The starting design is a 77-residue minibinder that rests three of its helices and a short tail against the bacterial protein ElaA.

Target sequence: MEWKIKKFDELSNRELYDIIQQRVDVFVVEQNCPYAEVDGKDIDAYHLFATEDGKIAAYTRILHPGVSFDEVSIGRVLVNMGYRGEGLGQELMKKTMEFVTKDLKEKSIRISAQEYLLEFYLSLGFEEASDVYLEDGIPHIDMLFTKGQ

Starting binder sequence: MSSVERFLRWLSYVPPGPARDEVRRLAEVVIAEYRASGERLTPVQLLARLHRRLKAEAEPEAVRLFSDVMFDAVPFR

Computed backbone of the complex, before any changes:
Amino acid sequence: MEWKIKKFDELSNRELYDIIQQRVDVFVVEQNCPYAEVDGKDIDAYHLFATEDGKIAAYTRILHPGVSFDEVSIGRVLVNMGYRGEGLGQELMKKTMEFVTKDLKEKSIRISAQEYLLEFYLSLGFEEASDVYLEDGIPHIDMLFTKGQ
Amino acid sequence: MSSVERFLRWLSYVPPGPARDEVRRLAEVVIAEYRASGERLTPVQLLARLHRRLKAEAEPEAVRLFSDVMFDAVPFR
């Protein structure tokens, strides 16, 4: 399995196509949730993903401070259905947090998390950063990671 | 396959133990209550209800296991 981190302009046409296909397959088709998945934020973002056997196995999008939150944010977290149940999602999040804190040298990461993932994100060192709110009828909570102190 | 079915499938791969058994037990209770209620929830909304039941009634280790399994089993934006 090969891990890659690329800015938008560093993606090949094929990589971009495969990433978007996976995002649509997972978030729109699998979840049966029609919405504007390509939201204009991809162009000014880092794309962190794993490939195996020519397939995207895992992916996330990393947004600069000020795009969605004052802090760096992580979104579009997915694991290809054929690779689920092997801890790849935890590995994806740890690699992403390492990139943000060590390579980008950012101190904070903020996410809008579904509340039922609260304890998972707590285990990664995130802390609650908002009250619970509904998004599409699903409880959400903002979570904040701050490196070191 | 629904998000509930996917969650239960991934939970079945967890080795037997107090945390896994507690998650399984409360899942069965919440699903049975839902079926009896006449409510119409999406599979993800039903899993959100299970999470709240676990937070109210289960040991922290079971709540953490639920969250770990959800992270692997149910994709999210």

All structures and changes in binding described here are computational predictions, not experimental observations.

On the binder's first helix, Arg6 forms a salt bridge with target Glu30. The third and fourth helices gather around target Tyr116 and Glu119, and binder Phe71 sits among the target's Val77, Met93, Leu117 and Phe120. The tail consists of Pro75, Phe76 and Arg77, the last of which pairs its charge with target Asp136. Each step makes one edit to the baseline, meaning the best design so far, and is compared with it.

What happens when Asp68Thr removes a negative charge from the binder's fourth helix? The variant ranks about level with the start, which remains the baseline. Aspartate and threonine both only graze target Phe120. Elsewhere, binder Arg52 loses a salt bridge to target Glu115 and binder Arg64 a hydrogen bond to target Ser123, at no evident net cost.

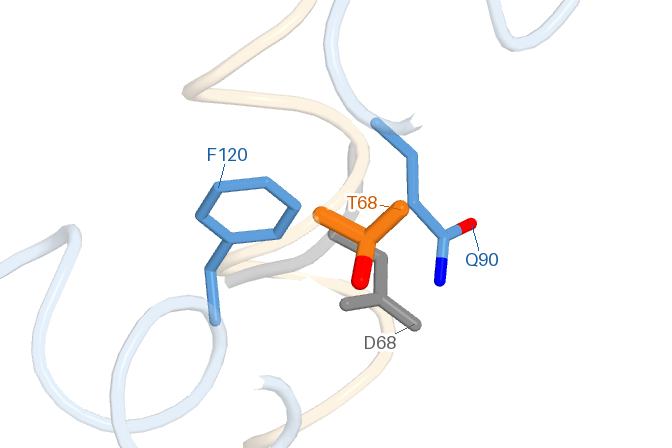
Asp68Thr beside target Gln90 and Phe120, with the old side chain in gray, the new one in orange and target residues in blue. In every panel, a dashed line is a polar contact in that particular model; only those that persist from model to model count as bonds in the text.

How does the binder respond to Pro75Gly, which puts a flexible residue in place of a rigid ring at the start of the tail? Predicted binding is stronger, and the edit enters the baseline. Proline lies against target Val26, Glu30, Gln31 and Arg84, with a backbone hydrogen bond to Gln31. Glycine gives these up and merely brushes target Phe27, Val77 and Gln114, while the binder's first helix gains contact with target Met81. A smaller, freer residue may let the surrounding parts settle more comfortably.

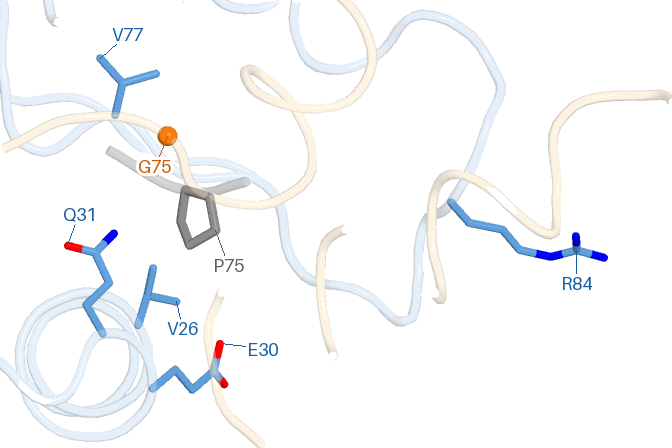
Pro75Gly among target Val26, Glu30, Gln31, Val77 and Arg84.

With that glycine in place, what does Asp68Thr do? This time it scores below the baseline and is dropped. Threonine keeps a faint contact with target Phe120 but not the one aspartate has with target Gln90. New hydrogen bonds form elsewhere, yet binder Arg6, Arg9 and Trp10 all lose their packing against target Met81, which may matter more than the small local change.

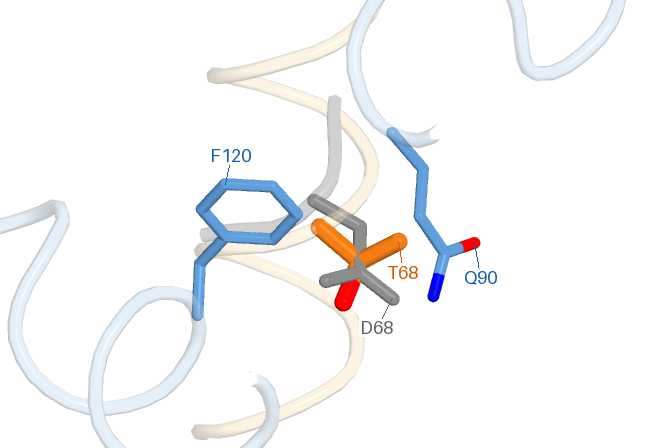
Asp68Thr with target Gln90 and Phe120.

What about Val74Ser, a small polar side chain at the end of the binder's fourth helix? The edit is computed to be unfavorable. Valine's backbone forms a hydrogen bond with target Gln31, whereas serine only skims target Gln31 and Arg84. The first helix also loses packing against target Met81 and Arg84. Valine's branched, nonpolar bulk may help position this end of the helix, and it stays.

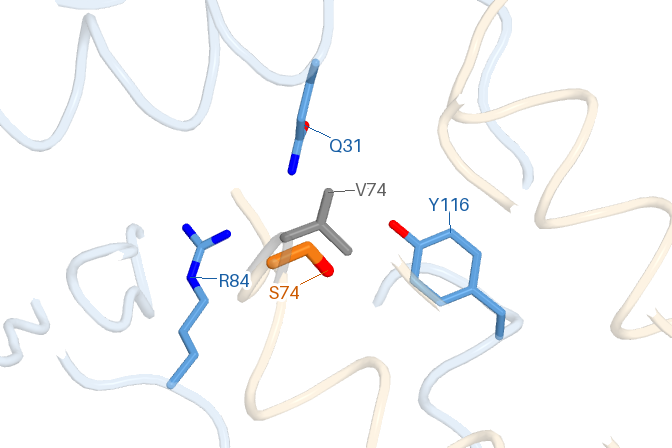
Val74Ser near target Gln31, Arg84 and Tyr116.

On the binder's first helix, how does Arg6His compare? It ranks lower than the baseline. Histidine still lies against target Glu30 and Met81, as arginine does, but it is shorter and mostly uncharged, and the salt bridge to Glu30 disappears. This suggests that touching the acidic side chain is worth less than making a polar bond to it.

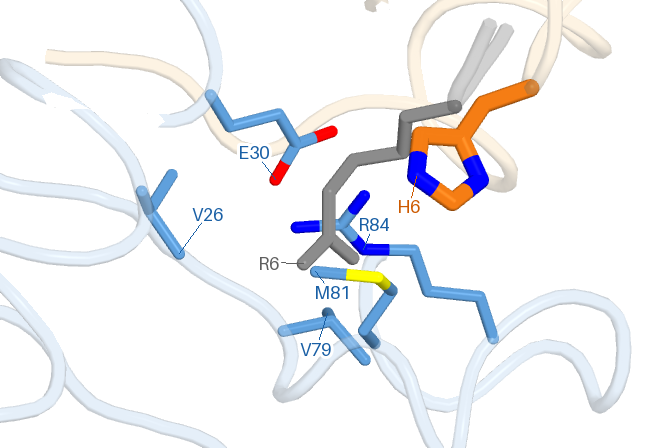
Arg6His with target Val26, Glu30, Val79, Met81 and Arg84.

And a larger ring at the same position, Arg6Tyr? By the model, this variant is less likely to bind, so arginine remains. The edit removes the charge that pairs with target Glu30, a plausible cost. The variant cannot be placed reliably on the target, however, so what tyrosine touches is unknown.

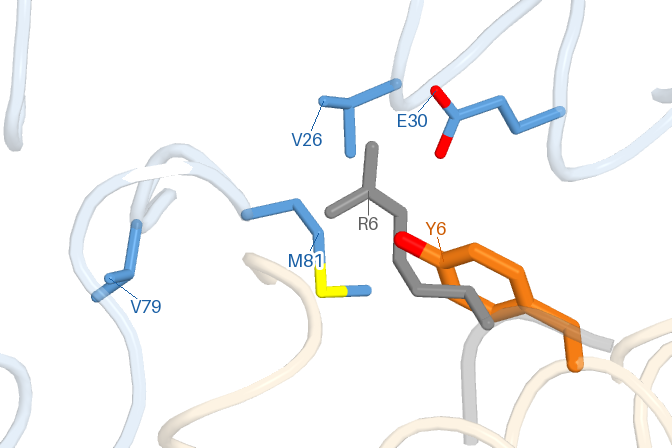
Arg6Tyr laid onto the earlier design's pose, near target Val26, Glu30, Val79 and Met81.

What follows from Val63Ser, earlier in the binder's fourth helix? Predicted binding is weaker. Valine rests against target Glu119, whose side chain offers a short hydrocarbon stretch as well as a charged tip. Serine has less nonpolar surface to offer, but with no dependable pose for the variant, that explanation is tentative.

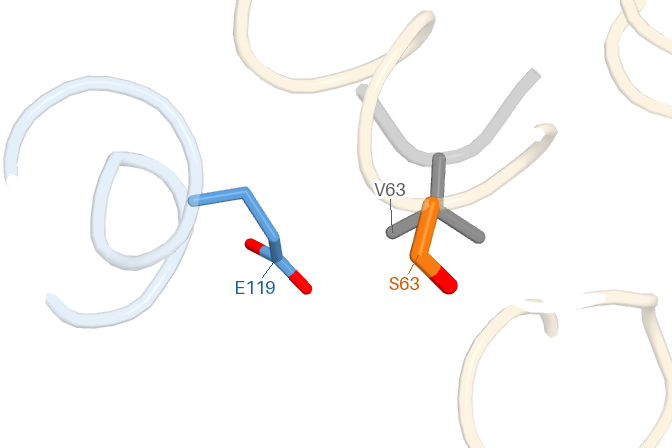
Val63Ser next to target Glu119.

Does it matter if Arg52Val puts a short, nonpolar residue on the binder's third helix? It does: the variant scores below the baseline. Arginine makes only glancing contact with target Glu115 and Pro139, and valine makes no lasting contact at all, so the contacts explain little. Losing a positive charge near the glutamate could contribute, as could valine's modest tendency to form helices.

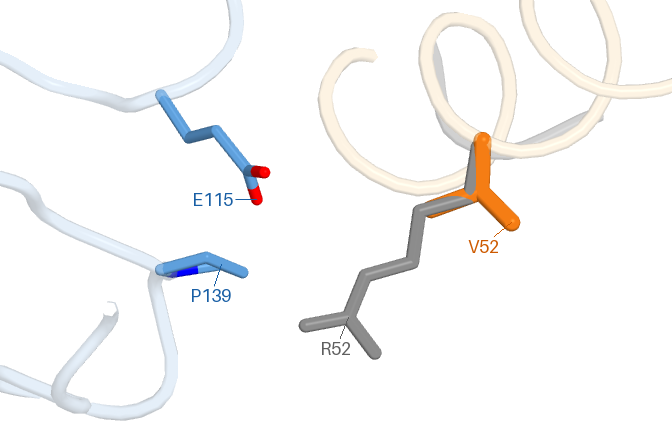
Arg52Val with target Glu115 and Pro139.

What happens when Phe76Glu trades an aromatic ring for an acid in the binder's tail? Predicted binding is far stronger, and this becomes the baseline. Phenylalanine nestles against target Val77, Leu117 and Tyr121 while its backbone pairs with those of target Arg76 and Val77. Glutamate preserves all of this and also reaches target Ile111 and Ala113. It adds hydrogen bonds to target Tyr121 and to both the side chain and backbone of target Gln114.

The pocket thus holds polar groups that a phenyl ring cannot satisfy, and supplying them with a partner probably explains much of the gain. Nearby, the backbone of binder Gly75 now bonds to target Gln114, and binder Val74 meets target Tyr116.

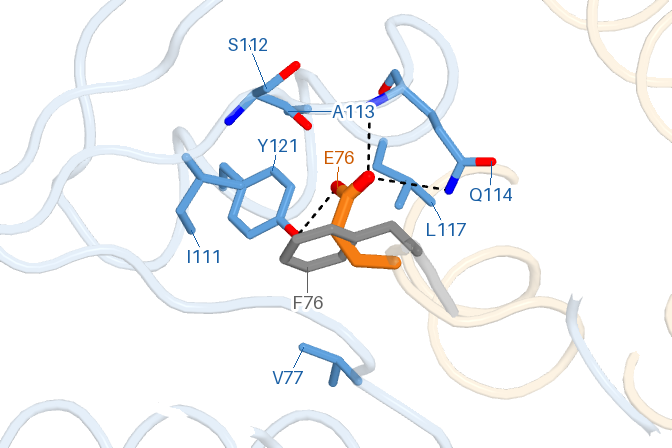
Phe76Glu among target Val77, Ile111, Ala113, Gln114, Leu117 and Tyr121.

Next door in the tail, what is the effect of one added methyl group, Gly75Ala? The variant ranks far lower. Alanine retains the backbone hydrogen bond to target Gln114, adds one to target Gln31 and presses against target Phe27 and Leu78. Meanwhile the binder's first helix loses contacts with target Glu30, Val79 and Met81. As with proline, more local contact accompanies a poorer result, perhaps because a side chain here alters how the rest of the binder sits.

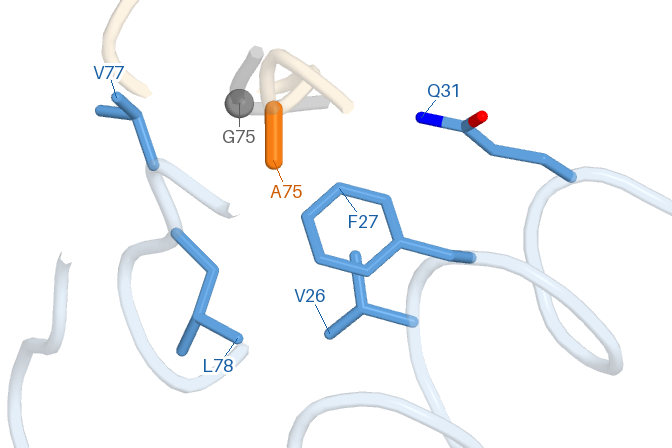
Gly75Ala with target Val26, Phe27, Gln31, Val77 and Leu78.

How does Ser67Ile fare in the middle of the binder's fourth helix? It is computed to be strongly unfavorable. Serine forms hydrogen bonds to the target backbone at Tyr116, Leu117 and Phe120, while isoleucine, bulkier and without a hydroxyl, simply leans on Phe120. The binder shifts, and its Arg6 loses the salt bridge to target Glu30. This close approach to a target helix seems to call for a small polar side chain.

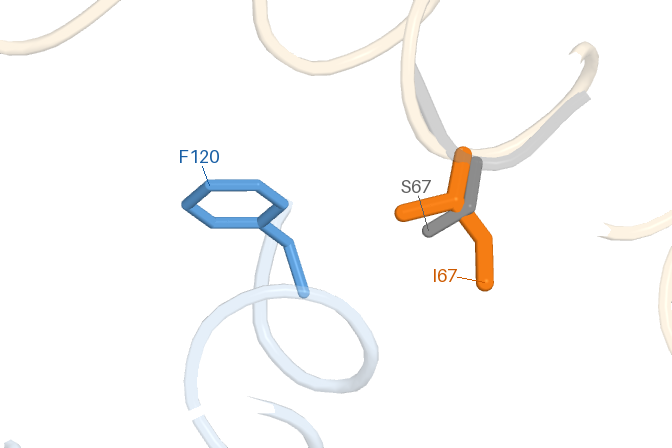
Ser67Ile beside target Phe120, with the old binder laid onto the new pose.

Back on the binder's first helix, what does the neutral amide of Arg6Asn bring? Predicted binding is essentially unchanged, and the baseline keeps arginine. Asparagine gives up the salt bridge to target Glu30 and a hydrogen bond to the backbone of target Val79, but it hydrogen-bonds to Glu30 and stays against target Met81. A neutral polar bond can apparently stand in for the charged one.

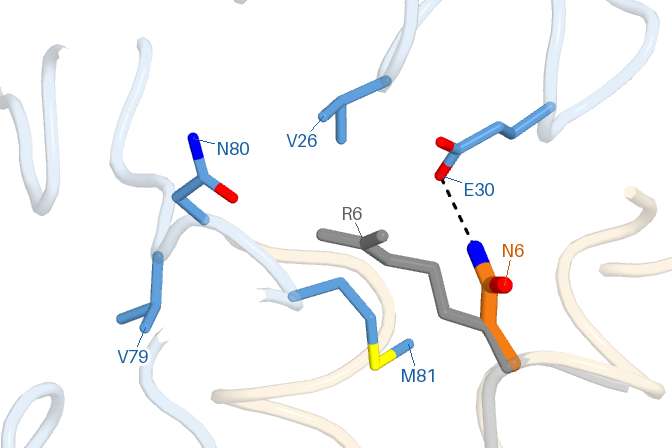
Arg6Asn near target Val26, Glu30, Val79, Asn80 and Met81.

What if the same position is long and nonpolar, as in Arg6Met? This variant scores far below the baseline. Methionine holds none of arginine's contacts with target Glu30, Val79 and Met81, and binder Ser3, Trp10 and Tyr13 lose contacts too. Taken with histidine, tyrosine and asparagine, this suggests that a polar link to Glu30 counts for more than side-chain length.

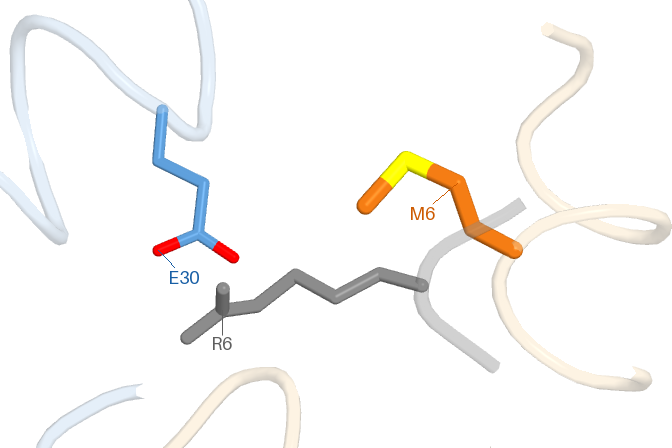
Arg6Met and target Glu30, with the old binder laid onto the new pose.

What comes of trimming the end of the binder's fourth helix with Val74Ala? By the model, the design is much less likely to bind. Alanine keeps the backbone hydrogen bond to target Gln31 but loses valine's packing against target Tyr116, and the salt bridge from binder Arg6 to target Glu30 goes as well. Since serine also ranks lower here, valine's bulk appears to matter beyond the backbone bond.

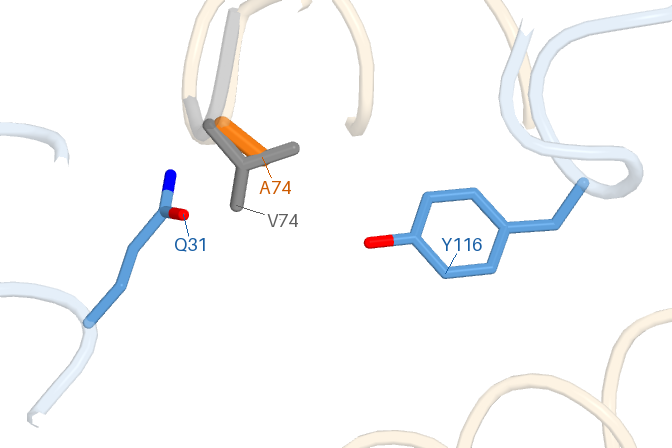
Val74Ala with target Gln31 and Tyr116.

How does the tail take a long, charged side chain, Gly75Arg? Predicted binding is far weaker. Glycine bonds through its backbone to target Gln114, but the arginine variant's placement is too uncertain for its contacts to be read. The result fits the pattern of proline and alanine: this position seems to need glycine's small size or backbone freedom.

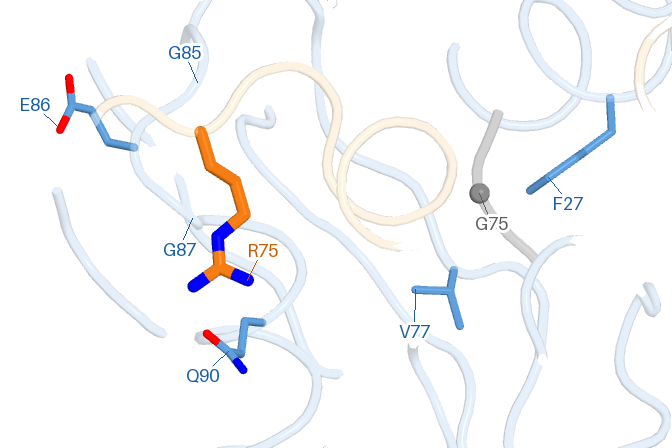
Gly75Arg laid onto the earlier design's pose, with target Phe27, Val77, Gly85, Glu86, Gly87 and Gln90.

Where does Val63Leu, a slightly larger nonpolar residue on the binder's fourth helix, leave the design? It ranks below the baseline. Both side chains lie against target Glu119, so the local contact does not explain the difference. Farther off, binder Asp72 and Ala73 gain hydrogen bonds around target Arg84 while the first helix loses contacts. Valine is retained, ahead of both leucine and serine.

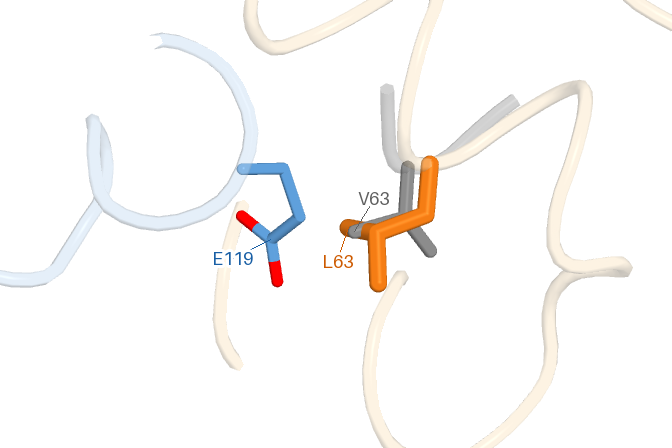
Val63Leu next to target Glu119.

What about Arg52Lys, which changes a side chain on the binder's third helix but keeps its charge? It scores about the same, and the baseline stands. Arginine only brushes target Pro139, and lysine has no persistent target contact. Set beside the valine result, this hints that positive charge or compatibility with a helix matters more here than any particular contact.

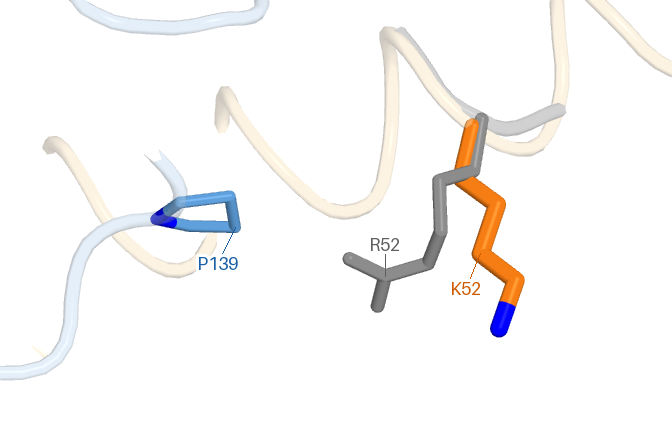
Arg52Lys near target Pro139.

Now that the binder carries both Gly75 and Glu76, what does Asp68Thr do on the fourth helix? It ranks far higher and is carried forward. Where aspartate only grazes target Phe120, threonine packs against it, and an uncharged side chain with a methyl group plausibly suits that ring. The first helix also rearranges its contacts: binder Trp10 leaves target Val79 for target Glu30 and Gln31, hydrogen-bonding to Glu30, while binder Arg6 leaves target Met81.

The same edit is neutral in the starting design and unfavorable with Gly75 alone. Phe76Glu is the only sequence difference from the latter case, so its effect on the binder's seating may be what lets threonine pay off.

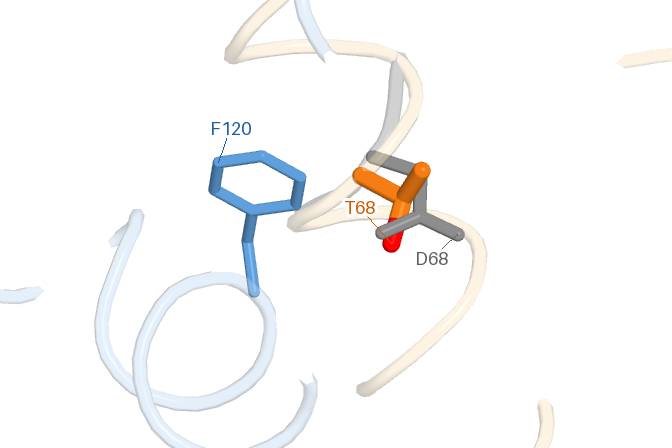
Asp68Thr beside target Phe120.

The best design overall combines Pro75Gly, Phe76Glu and Asp68Thr. It ranks far above the start, and its interface is predicted with confidence.

Final binder sequence: MSSVERFLRWLSYVPPGPARDEVRRLAEVVIAEYRASGERLTPVQLLARLHRRLKAEAEPEAVRLFSTVMFDAVGER

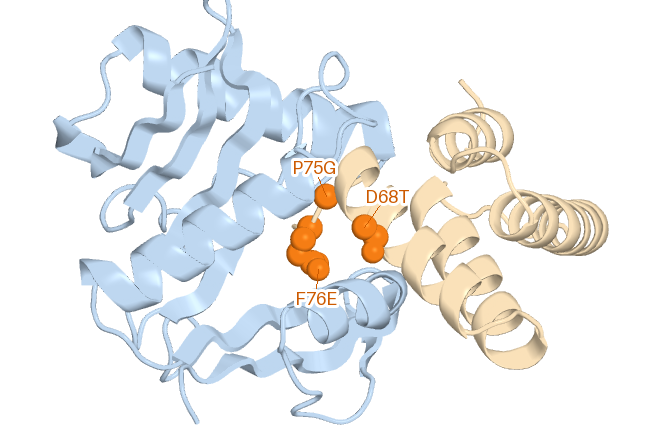
The whole final complex, with the target in pale blue, the binder in pale orange and the side chains that differ from the start as orange spheres.

What, then, does ElaA want from a binder? In the tail, the predictions favor glycine at position 75 and glutamate at 76, which pairs its backbone with the target's while hydrogen-bonding to target Gln114 and Tyr121. On the fourth helix they favor a small hydroxyl-bearing serine at 67 against the target backbone, valines at 63 and 74, and threonine at 68 against target Phe120, the last only once that tail is in place. Binder position 6 does best with a polar partner for target Glu30, either arginine or asparagine, and position 52 with arginine or lysine.

The modelled interface also rests on binder Phe71 in its hydrophobic pocket, binder Arg77 at target Asp136, and binder Val44, Leu47, His51, Phe66 and Met70 around target Tyr116, although no step tests these. The predictions argue against adding a side chain at binder position 75, nonpolar bulk at 67, smaller residues at 74, serine or leucine at 63, valine at 52, and a ring or methionine at 6.